# Side-chain changes in a nanobody against a YdhG-like domain-containing protein

The surface covered by the nanobody was a helical face of a YdhG-like domain-containing protein, where aliphatic side chains lay among charged and polar ones. All structures and outcomes were computed predictions, with no affinity measurements behind them.

Target sequence: MRKTEDAVLALLEDIGSTHGHLLQVVQRVRQVVEECCGTVAESVKYGGILFSRVAPFCGVYAYTGHVSVEFGQGYLFDDPHGVLEGSGKFRRHIKLLTLADVQDKQLADYVRQALKH

Starting nanobody sequence: ELQLVESGGGLVQAGGSLTVSCAASGFVLRMFYMGWSRQAPGKERELVAGIILRGSKTYADTVKGRFTISRDNAKNTLYLQMNSLKPEDTAMYYCARSFLYPTSFSDFRYWGQGTQVTVSG

Backbone model:
């Protein structure tokens, strides 16, 4: 518990130093996940935060120039807002450039779909 | 369920001291930016003090040097120690949590009724 928490804190600080304003986008994603799901487990995997209830259902990753929210079974989702990207067999993601994108791209709707599958 | 419960308010004379506390349940305090806001009668809420993930503290100019924010991670509790109290410090004091760096009240939430601090004098 404490070791996992320390890893998440360290990652958030690293994102702040290396990606600047994108830390706020990551933090807004964490807020949306909590609003949709209640209590979730957070762990650091592959340089990002993996969100889990019973099993992992999405992750958030900061890159140069954007934040990606990734869904392992995103191929199953309805995409009424046209925001899912990815050409692989199963995985899809949503690219976020700004805080406003979190709402404008309707991230919450896709997080809710991830919880269903 | 997420919950923030403020306590420790009361009546104090000008120049006196008081500590208010905020017990958190349902989440781990140090994973978030935490803060205190206050609302005086007839006024809008204002951010009083904040503490970020790694423990750096911020204060409104009106309370700098008089108020100290702190947290006890073992008790999952946030504190505001208020010294050299003035009548203008009279307000309902609210504990707040944020995912974002707190620059304004709108970046915070609270989950309790607040605790009343009344400075007479």
């Amino acid at each position: 518990m404490r070791k996992t928490e320390d890893a998440v804190l360290a990652l958030l600080e690293d994102i702040g130093s290396t990606h600047g304003h994108l830390l706020q986008v990551v933090q807004r994603v964490r807020q949306v996940v909590e609003e949709c799901c209640g209590t979730v487990a957070e762990s650091v995997k592959y340089g990002g935060i993996l969100f889990s209830r019973v099993a992992p259902f999405c992750g958030v990753y900061a890159y140069t120039g954007h934040v990606s929210v990734e869904f392992g079974q995103g191929y199953l989702f309805d995409d009424p807002h046209g925001v899912l990207e990815g050409s692989g067999k199963f995985r899809r993601h949503i690219k976020l450039l700004t805080l406003a994108d979190v709402q404008d791209k309707q991230l919450a709707d896709y997080v809710r779909q991830a919880l269903k599958h | 369920e997420l919950q923030l419960v403020e306590s420790g308010g009361g009546l104090v004379q000008a120049g006196g001291s008081l500590t208010v506390s905020c017990a958190a349940s349902g989440f781990v305090l140090r994973m978030f930016y935490m803060g205190w806001s206050r609302q005086a009668p007839g006024k809008e809420r204002e951010l009083v003090a904040g503490i970020i993930l790694r423990g750096s503290k911020t204060y409104a100019d009106t309370v700098k040097g008089r108020f100290t924010i702190s947290r006890d991670n073992a008790k999952n509790t946030l504190y505001l120690q208020m010294n050299s109290l003035k009548p203008e410090d009279t307000a309902m004091y609210y504990c707040a949590r944020s995912f974002l760096y707190p620059t304004s009240f709108s970046d915070f939430r609270y989950w309790g009724q607040g605790t009343q601090v009344t400075v007479s004098g």

Numbering is sequential along each chain and follows no antibody scheme. All changes were in the binder, whose three binding loops are CDR1, CDR2 and CDR3.

Trial 1. Arg30Lys + Leu100Val replaced a CDR1 arginine salt-bridged to target Asp6 and a CDR3 leucine resting against target Gln24, Gln27 and Arg28. The model indicated a weaker interface than in the starting design. The variant could not be placed reliably, so the cost of either shorter side chain was unclear.

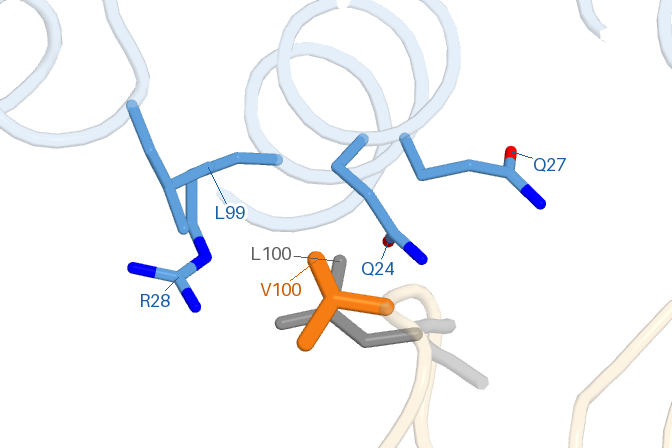
Leu100Val beside target Gln24, Gln27 and Arg28, with the old side chain gray, the new one orange and target residues blue. Each close-up shows one of several predicted models, with close polar atoms joined by dashes; the discussion ignores those that don't recur across predictions.

Trial 2. Met31Leu + Phe99Trp + Tyr101Phe involved CDR1 and CDR3. Met31 had touched target Glu5, Val8 and Leu9; Phe99 had covered target Gln27, Arg30, Gln31 and Glu34; Tyr101 had grazed target Gln24. With these changes made, the starting design remained by far the better predicted binder. No dependable complex emerged, and crowding by the larger tryptophan was only one possible cause.

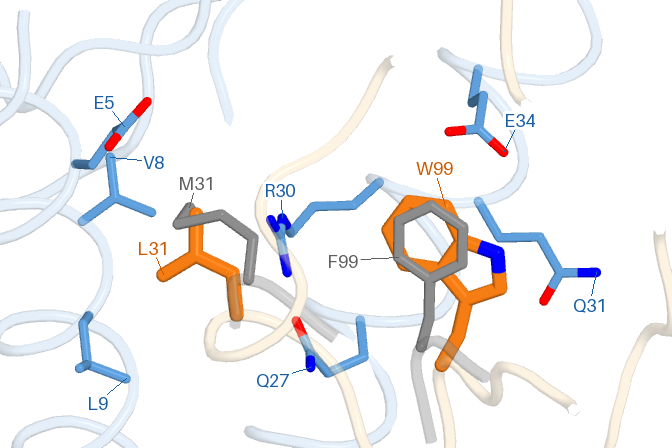
Met31Leu + Phe99Trp with target Val8, Leu9, Gln27 and Gln31.

Trial 3. Phe99Leu removed the ring lying across the target helix from Gln27 to Glu34. Relative to the starting design, predicted affinity was sharply lowered. New contacts were unresolved, but leucine is also hydrophobic, which suggested that the broad, flat shape of the ring mattered.

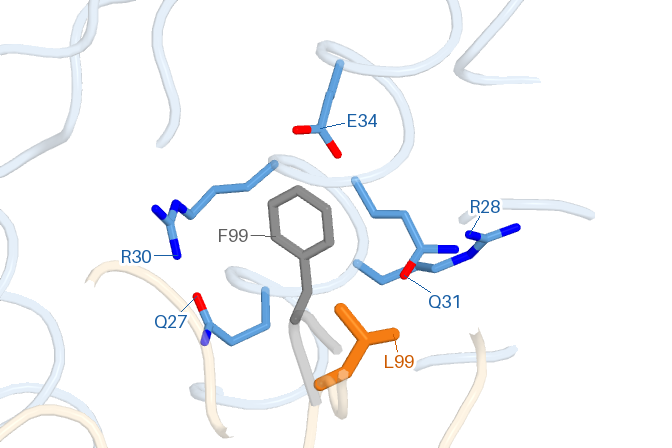
Phe99Leu among target Gln27, Arg30, Gln31 and Glu34.

Trial 4. Arg30Gln + Met31His + Arg97Tyr replaced the arginines paired with target Asp6 and Glu34, along with the methionine on target Val8 and Leu9. The set was predicted to weaken binding greatly. No trustworthy arrangement resulted; lost charge pairing and a polar ring on an aliphatic patch were both plausible causes.

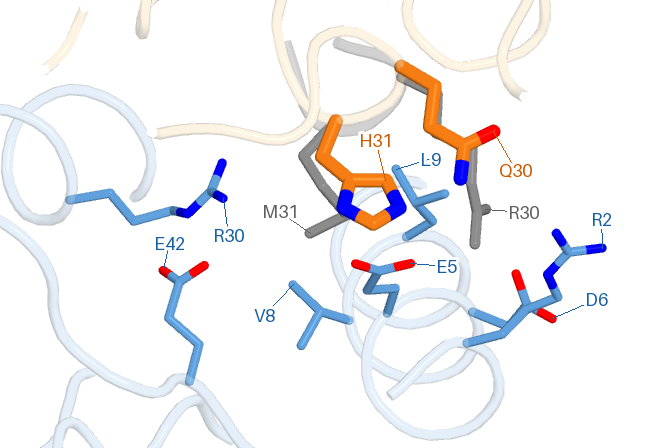
Arg30Gln + Met31His laid onto the earlier pose, near target Glu5, Asp6, Val8 and Leu9.

Trial 5. Lys57Thr + Leu100Asp + Arg109Asn altered a CDR2 lysine without a steady partner, the leucine on target Gln24, Gln27 and Arg28, and a CDR3 arginine brushing target Gln31 and Glu35. According to the model, the interface weakened. Its geometry was uncertain, though the added net negative charge may have suited this glutamate-rich face poorly.

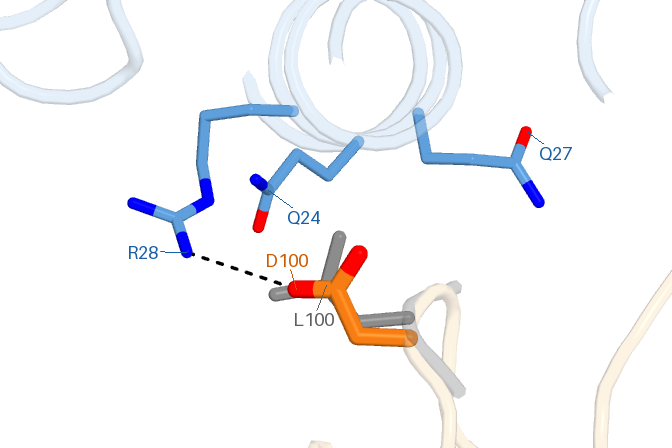
Leu100Asp with target Gln24, Gln27 and Arg28.

Trial 6. Arg30Tyr + Leu53Met exchanged the partner of target Asp6 and a CDR2 leucine seated on target Leu9 and Leu12. Had the pair been adopted, the result was expected to bind far less well than the starting design. Without a reliable complex, the lost charge could not be separated from altered hydrophobic fit.

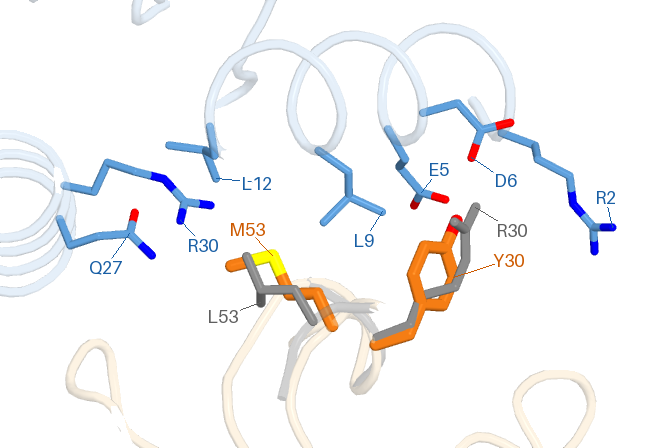
Arg30Tyr + Leu53Met overlaid on the earlier pose, near target Asp6, Leu9 and Leu12.

Trial 7. Phe99Gln + Leu100Ser + Arg109Asn changed CDR3 residues that had lain along the target from Gln24 to Glu35, the arginine only lightly. Against the best design so far, computed affinity fell steeply. The binder found no clear placement, perhaps because the polar replacements offered too little nonpolar surface.

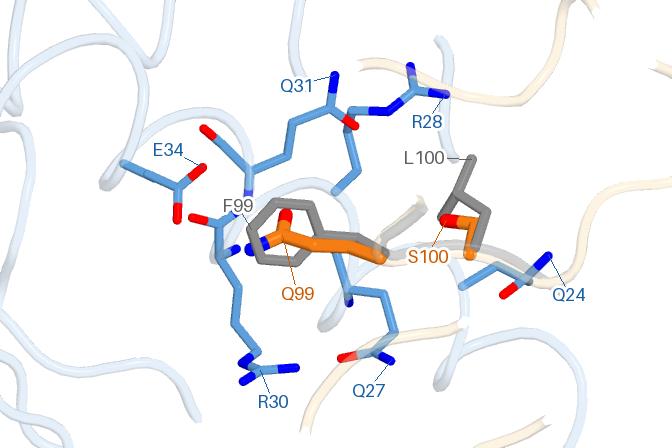
Phe99Gln + Leu100Ser on the earlier pose, with target Gln24, Gln27, Arg28 and Gln31.

Trial 8. Arg30Asn + Phe99Arg removed the charge facing target Asp6 and the ring over target Gln27, Arg30, Gln31 and Glu34. The pair greatly weakened modelled binding. Contacts were undetermined, but the new arginine apparently could not make up for these losses, despite the nearby target Glu34.

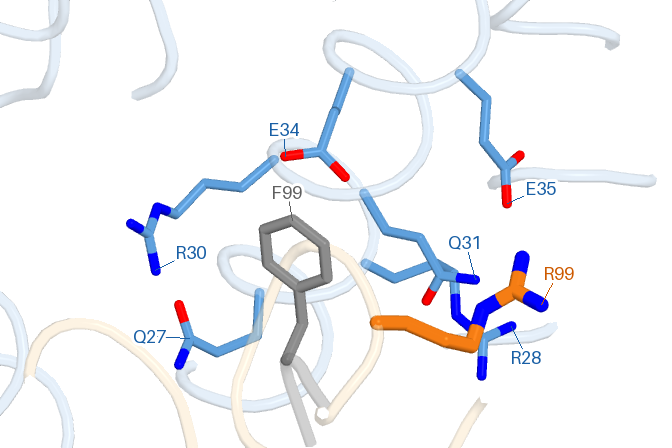
Phe99Arg superimposed on the earlier pose, beside target Gln27, Arg30, Gln31 and Glu34.

Trial 9. Met31Leu + Lys57Thr + Phe99Trp changed the methionine on target Glu5, Val8 and Leu9, the unpartnered lysine, and the ring beside target Gln31. The model reported a weaker interface, and the starting design was kept. The loss was milder than in trial 2, which shared Met31Leu + Phe99Trp, but no dependable structure explained the difference.

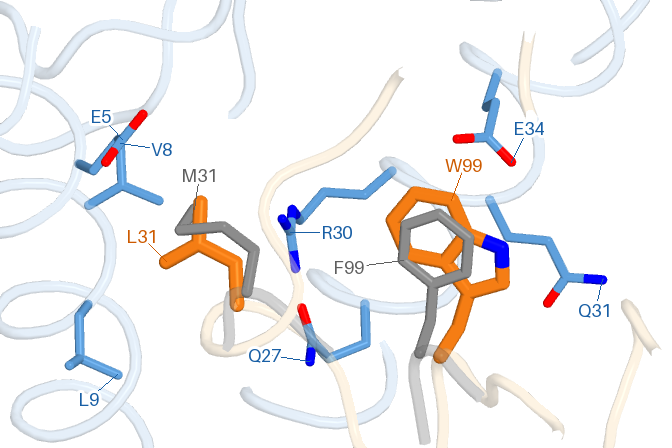
Met31Leu + Phe99Trp near target Glu5, Leu9, Arg30 and Glu34.

Trial 10. Leu100Val + Tyr101Gln + Phe105Leu lay wholly in CDR3. Leu100 had contacted target Gln24, Gln27 and Arg28, Tyr101 had scarcely reached target Gln24, and Phe105 had no lasting contact. Once these were changed, the starting design was outperformed in predicted binding, and the set was carried forward. Val100 stayed against target Gln27 and Arg28, Gln101 made a backbone hydrogen bond with target Gln24, and Leu105 remained unengaged. Binder Arg54 traded its packing and salt bridge with target Glu13 for hydrogen bonds to that residue's backbone and to target Ser17. Smaller side chains may have let the loop settle better, although no single change could be credited.

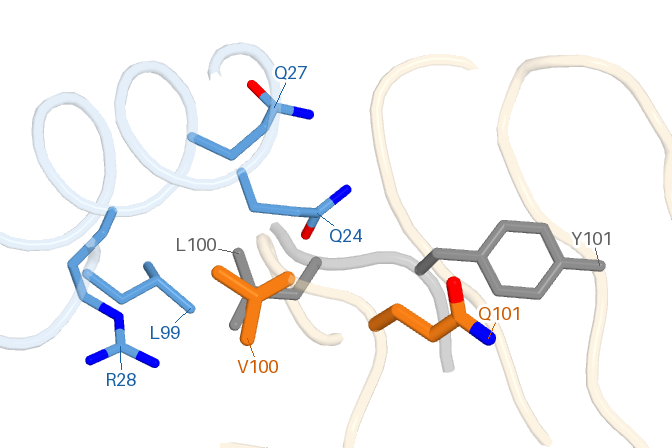
Leu100Val + Tyr101Gln with target Gln24, Gln27 and Arg28.

Trial 11. Val28Ser replaced a CDR1 valine that now leaned on target Met1 and Glu5. Relative to the best design so far, predicted affinity was raised, and the change was kept. Ser28 hydrogen-bonded to target Glu5, which also gained a salt bridge from binder Arg30. Binder Arg54 gave up its new hydrogen bonds and paired again with target Glu13. The benefit may have come from this wider polar rearrangement as much as from the hydroxyl.

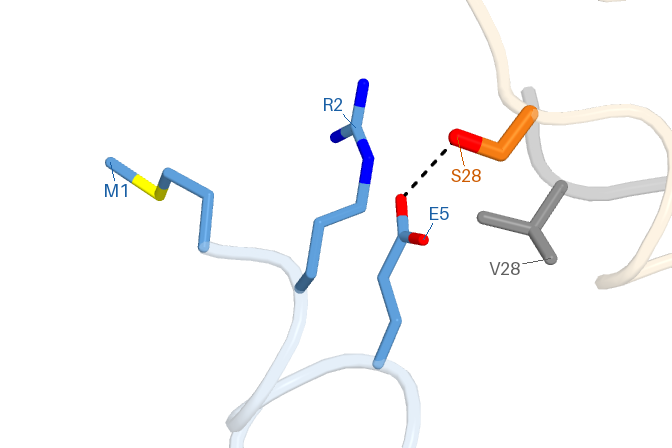
Val28Ser beside target Met1, Arg2 and Glu5.

Trial 12. Ser28Val + Ile52Ser removed the hydroxyl bonded to target Glu5 and shrank a CDR2 residue with no steady target contact. The pair improved predicted binding and was carried forward. Val28 rested on target Glu5 again. Binder Arg30 moved its charge pairing from target Glu5 and Asp6 to Glu13, which binder Arg54 no longer bridged. Binder Met31 added contact with target Leu12 and a backbone hydrogen bond with target Gln27. Only Ile52Ser distinguished this design from that of trial 10, so it probably supplied the gain, perhaps by letting neighboring loops reseat.

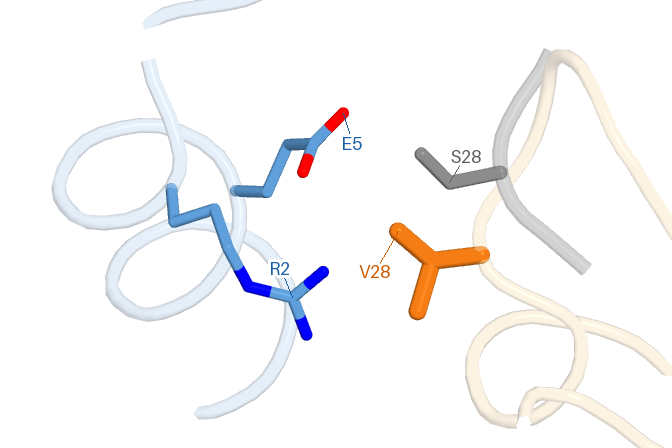
Ser28Val beside target Arg2 and Glu5.

Trial 13. Arg30Gly deleted the binder side chain now lying on target Leu9 and paired with target Glu13. The model indicated a much weaker interface than in the trial 12 design. No reliable placement remained, probably because glycine supplied neither charge nor packing and may have loosened CDR1.

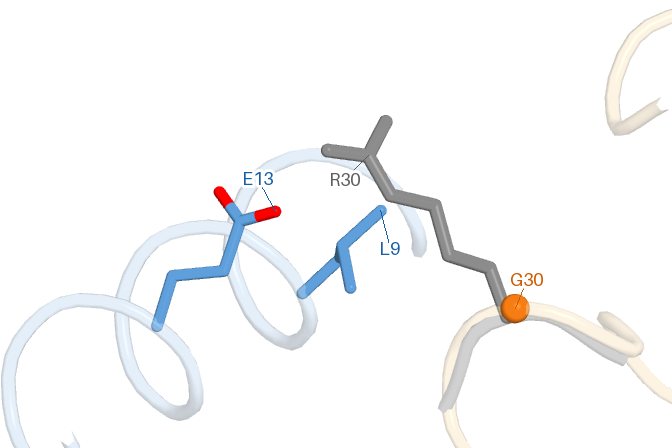
Arg30Gly laid onto the earlier pose, with target Leu9 and Glu13.

Trial 14. Phe99Leu again removed the ring over target Gln27, Arg30, Gln31 and Glu34, this time in the revised CDR3. With this change made, the best design so far was still much the stronger predicted binder. The complex was unresolved, as in trial 3, reinforcing the inference that leucine covered this helix poorly.

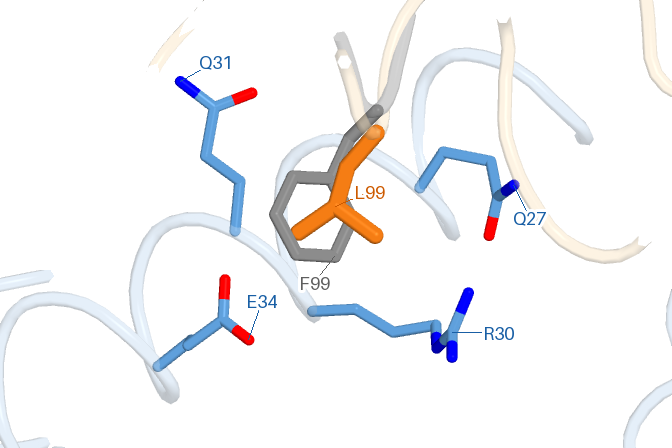
Phe99Leu with target Gln27, Arg30, Gln31 and Glu34.

Trial 15. Arg30Ile + Met31Leu changed the arginine on target Leu9 and Glu13 and the methionine spanning target Glu5, Val8, Leu9 and Leu12. Compared with the best design so far, modelled affinity was lowered. Ile30 touched target Met1 and Leu9 but could form no salt bridge. Leu31 kept a backbone hydrogen bond with target Arg30 while losing target Leu12 and Gln27, and binder Arg54 left target Ser17. The branched replacements seemed to preserve some packing while lacking the charge and reach of the originals.

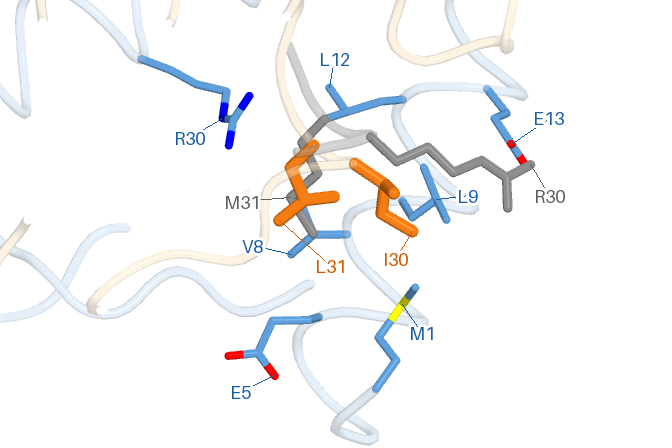
Arg30Ile + Met31Leu among target Met1, Val8, Leu9, Leu12 and Glu13.

Trial 16. Arg30Trp + Arg54His + Arg97Lys replaced the salt-bridge partners of target Glu13 and Glu34, plus Arg54, which had bonded to the target Glu13 backbone and lain on target Gly16 and Ser17. Together they severely weakened computed binding. New contacts could not be assigned; lysine retained the charge, but arginine's length and hydrogen bonding may have been missed at any of these sites.

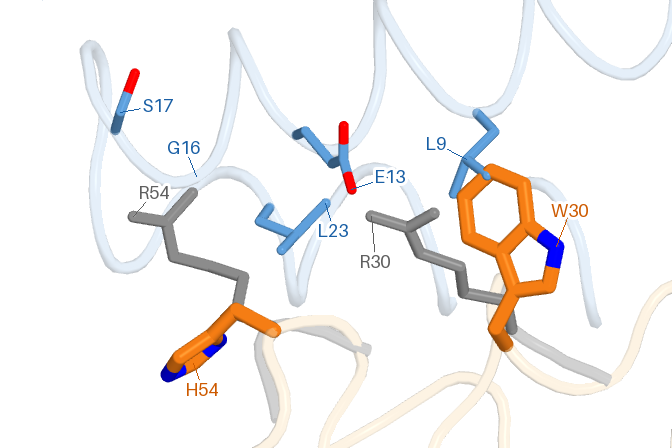
Arg30Trp + Arg54His overlaid on the earlier pose, near target Leu9, Glu13, Gly16 and Ser17.

Trial 17. Arg109Tyr replaced a CDR3 arginine that by now formed a salt bridge with target Glu35. In the model, the interface weakened greatly. The variant had no dependable pose, suggesting that this charge pair helped to anchor the loop and that a neutral ring could not substitute.

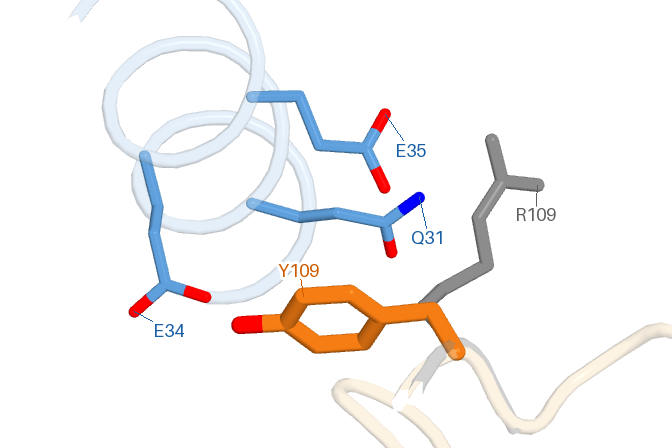
Arg109Tyr on the earlier pose, with target Gln31, Glu34 and Glu35.

Trial 18. Arg97Asp + Phe99Asn reversed the charge facing target Glu34 and exchanged the ring beside it for a small amide. Had the pair gone ahead, binding was expected to fall far below that of the best design so far. The geometry was unresolved, but repulsion between carboxylates and lost packing were both likely.

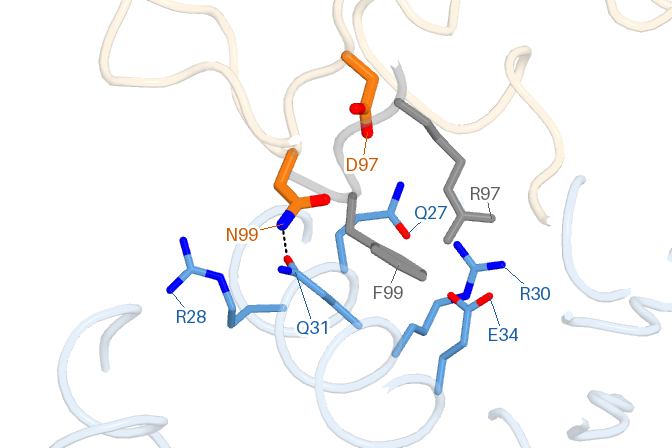
Arg97Asp + Phe99Asn near target Gln27, Arg30, Gln31 and Glu34.

Trial 19. Arg30Phe + Arg97Ser removed the arginines paired with target Glu13 and Glu34. Relative to the best design so far, predicted affinity was greatly lowered. No convincing complex formed, consistent with losing charge pairs on both sides of the site.

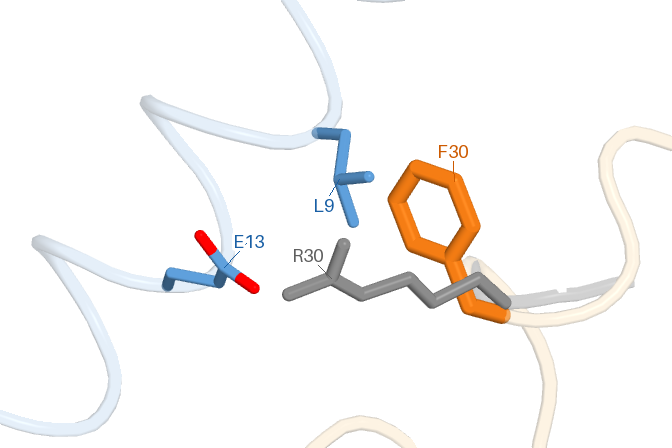
Arg30Phe superimposed on the earlier pose, beside target Leu9 and Glu13.

The best design overall came from trial 12 and carried Ile52Ser + Leu100Val + Tyr101Gln + Phe105Leu. It was predicted to bind far better than the start, and its interface was modelled with confidence.

Final nanobody sequence: ELQLVESGGGLVQAGGSLTVSCAASGFVLRMFYMGWSRQAPGKERELVAGISLRGSKTYADTVKGRFTISRDNAKNTLYLQMNSLKPEDTAMYYCARSFVQPTSLSDFRYWGQGTQVTVSG

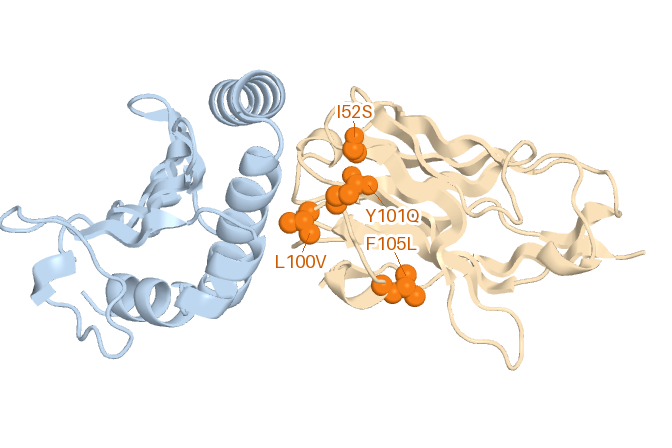
The whole final complex, with the target pale blue, the binder pale orange and side chains differing from the start as orange spheres.

Overall, the predictions favored a binder that laid nonpolar side chains on the target helices and met the surrounding glutamates with arginines. Single changes gave the clearest support to binder Phe99 across target Gln27 to Glu34, binder Arg30 on target Leu9 and Glu13, and binder Arg109 opposite target Glu35. Combined changes gave weaker support to a flexible Met31 and an aliphatic Leu53 around target Leu12, Arg54 near target Ser17, and Arg97 opposite target Glu34. The favored CDR3 also set a compact Val100 against target Gln27 and Arg28, Gln101 beside target Gln24, and Asp107 in a salt bridge with target Arg28. Serine was preferred to isoleucine at binder position 52 despite making no steady contact.

The predictions argued against removing the positive charges facing the target's glutamates and against replacing binder Phe99: every variant with an aliphatic, polar, charged or larger aromatic side chain there fared worse.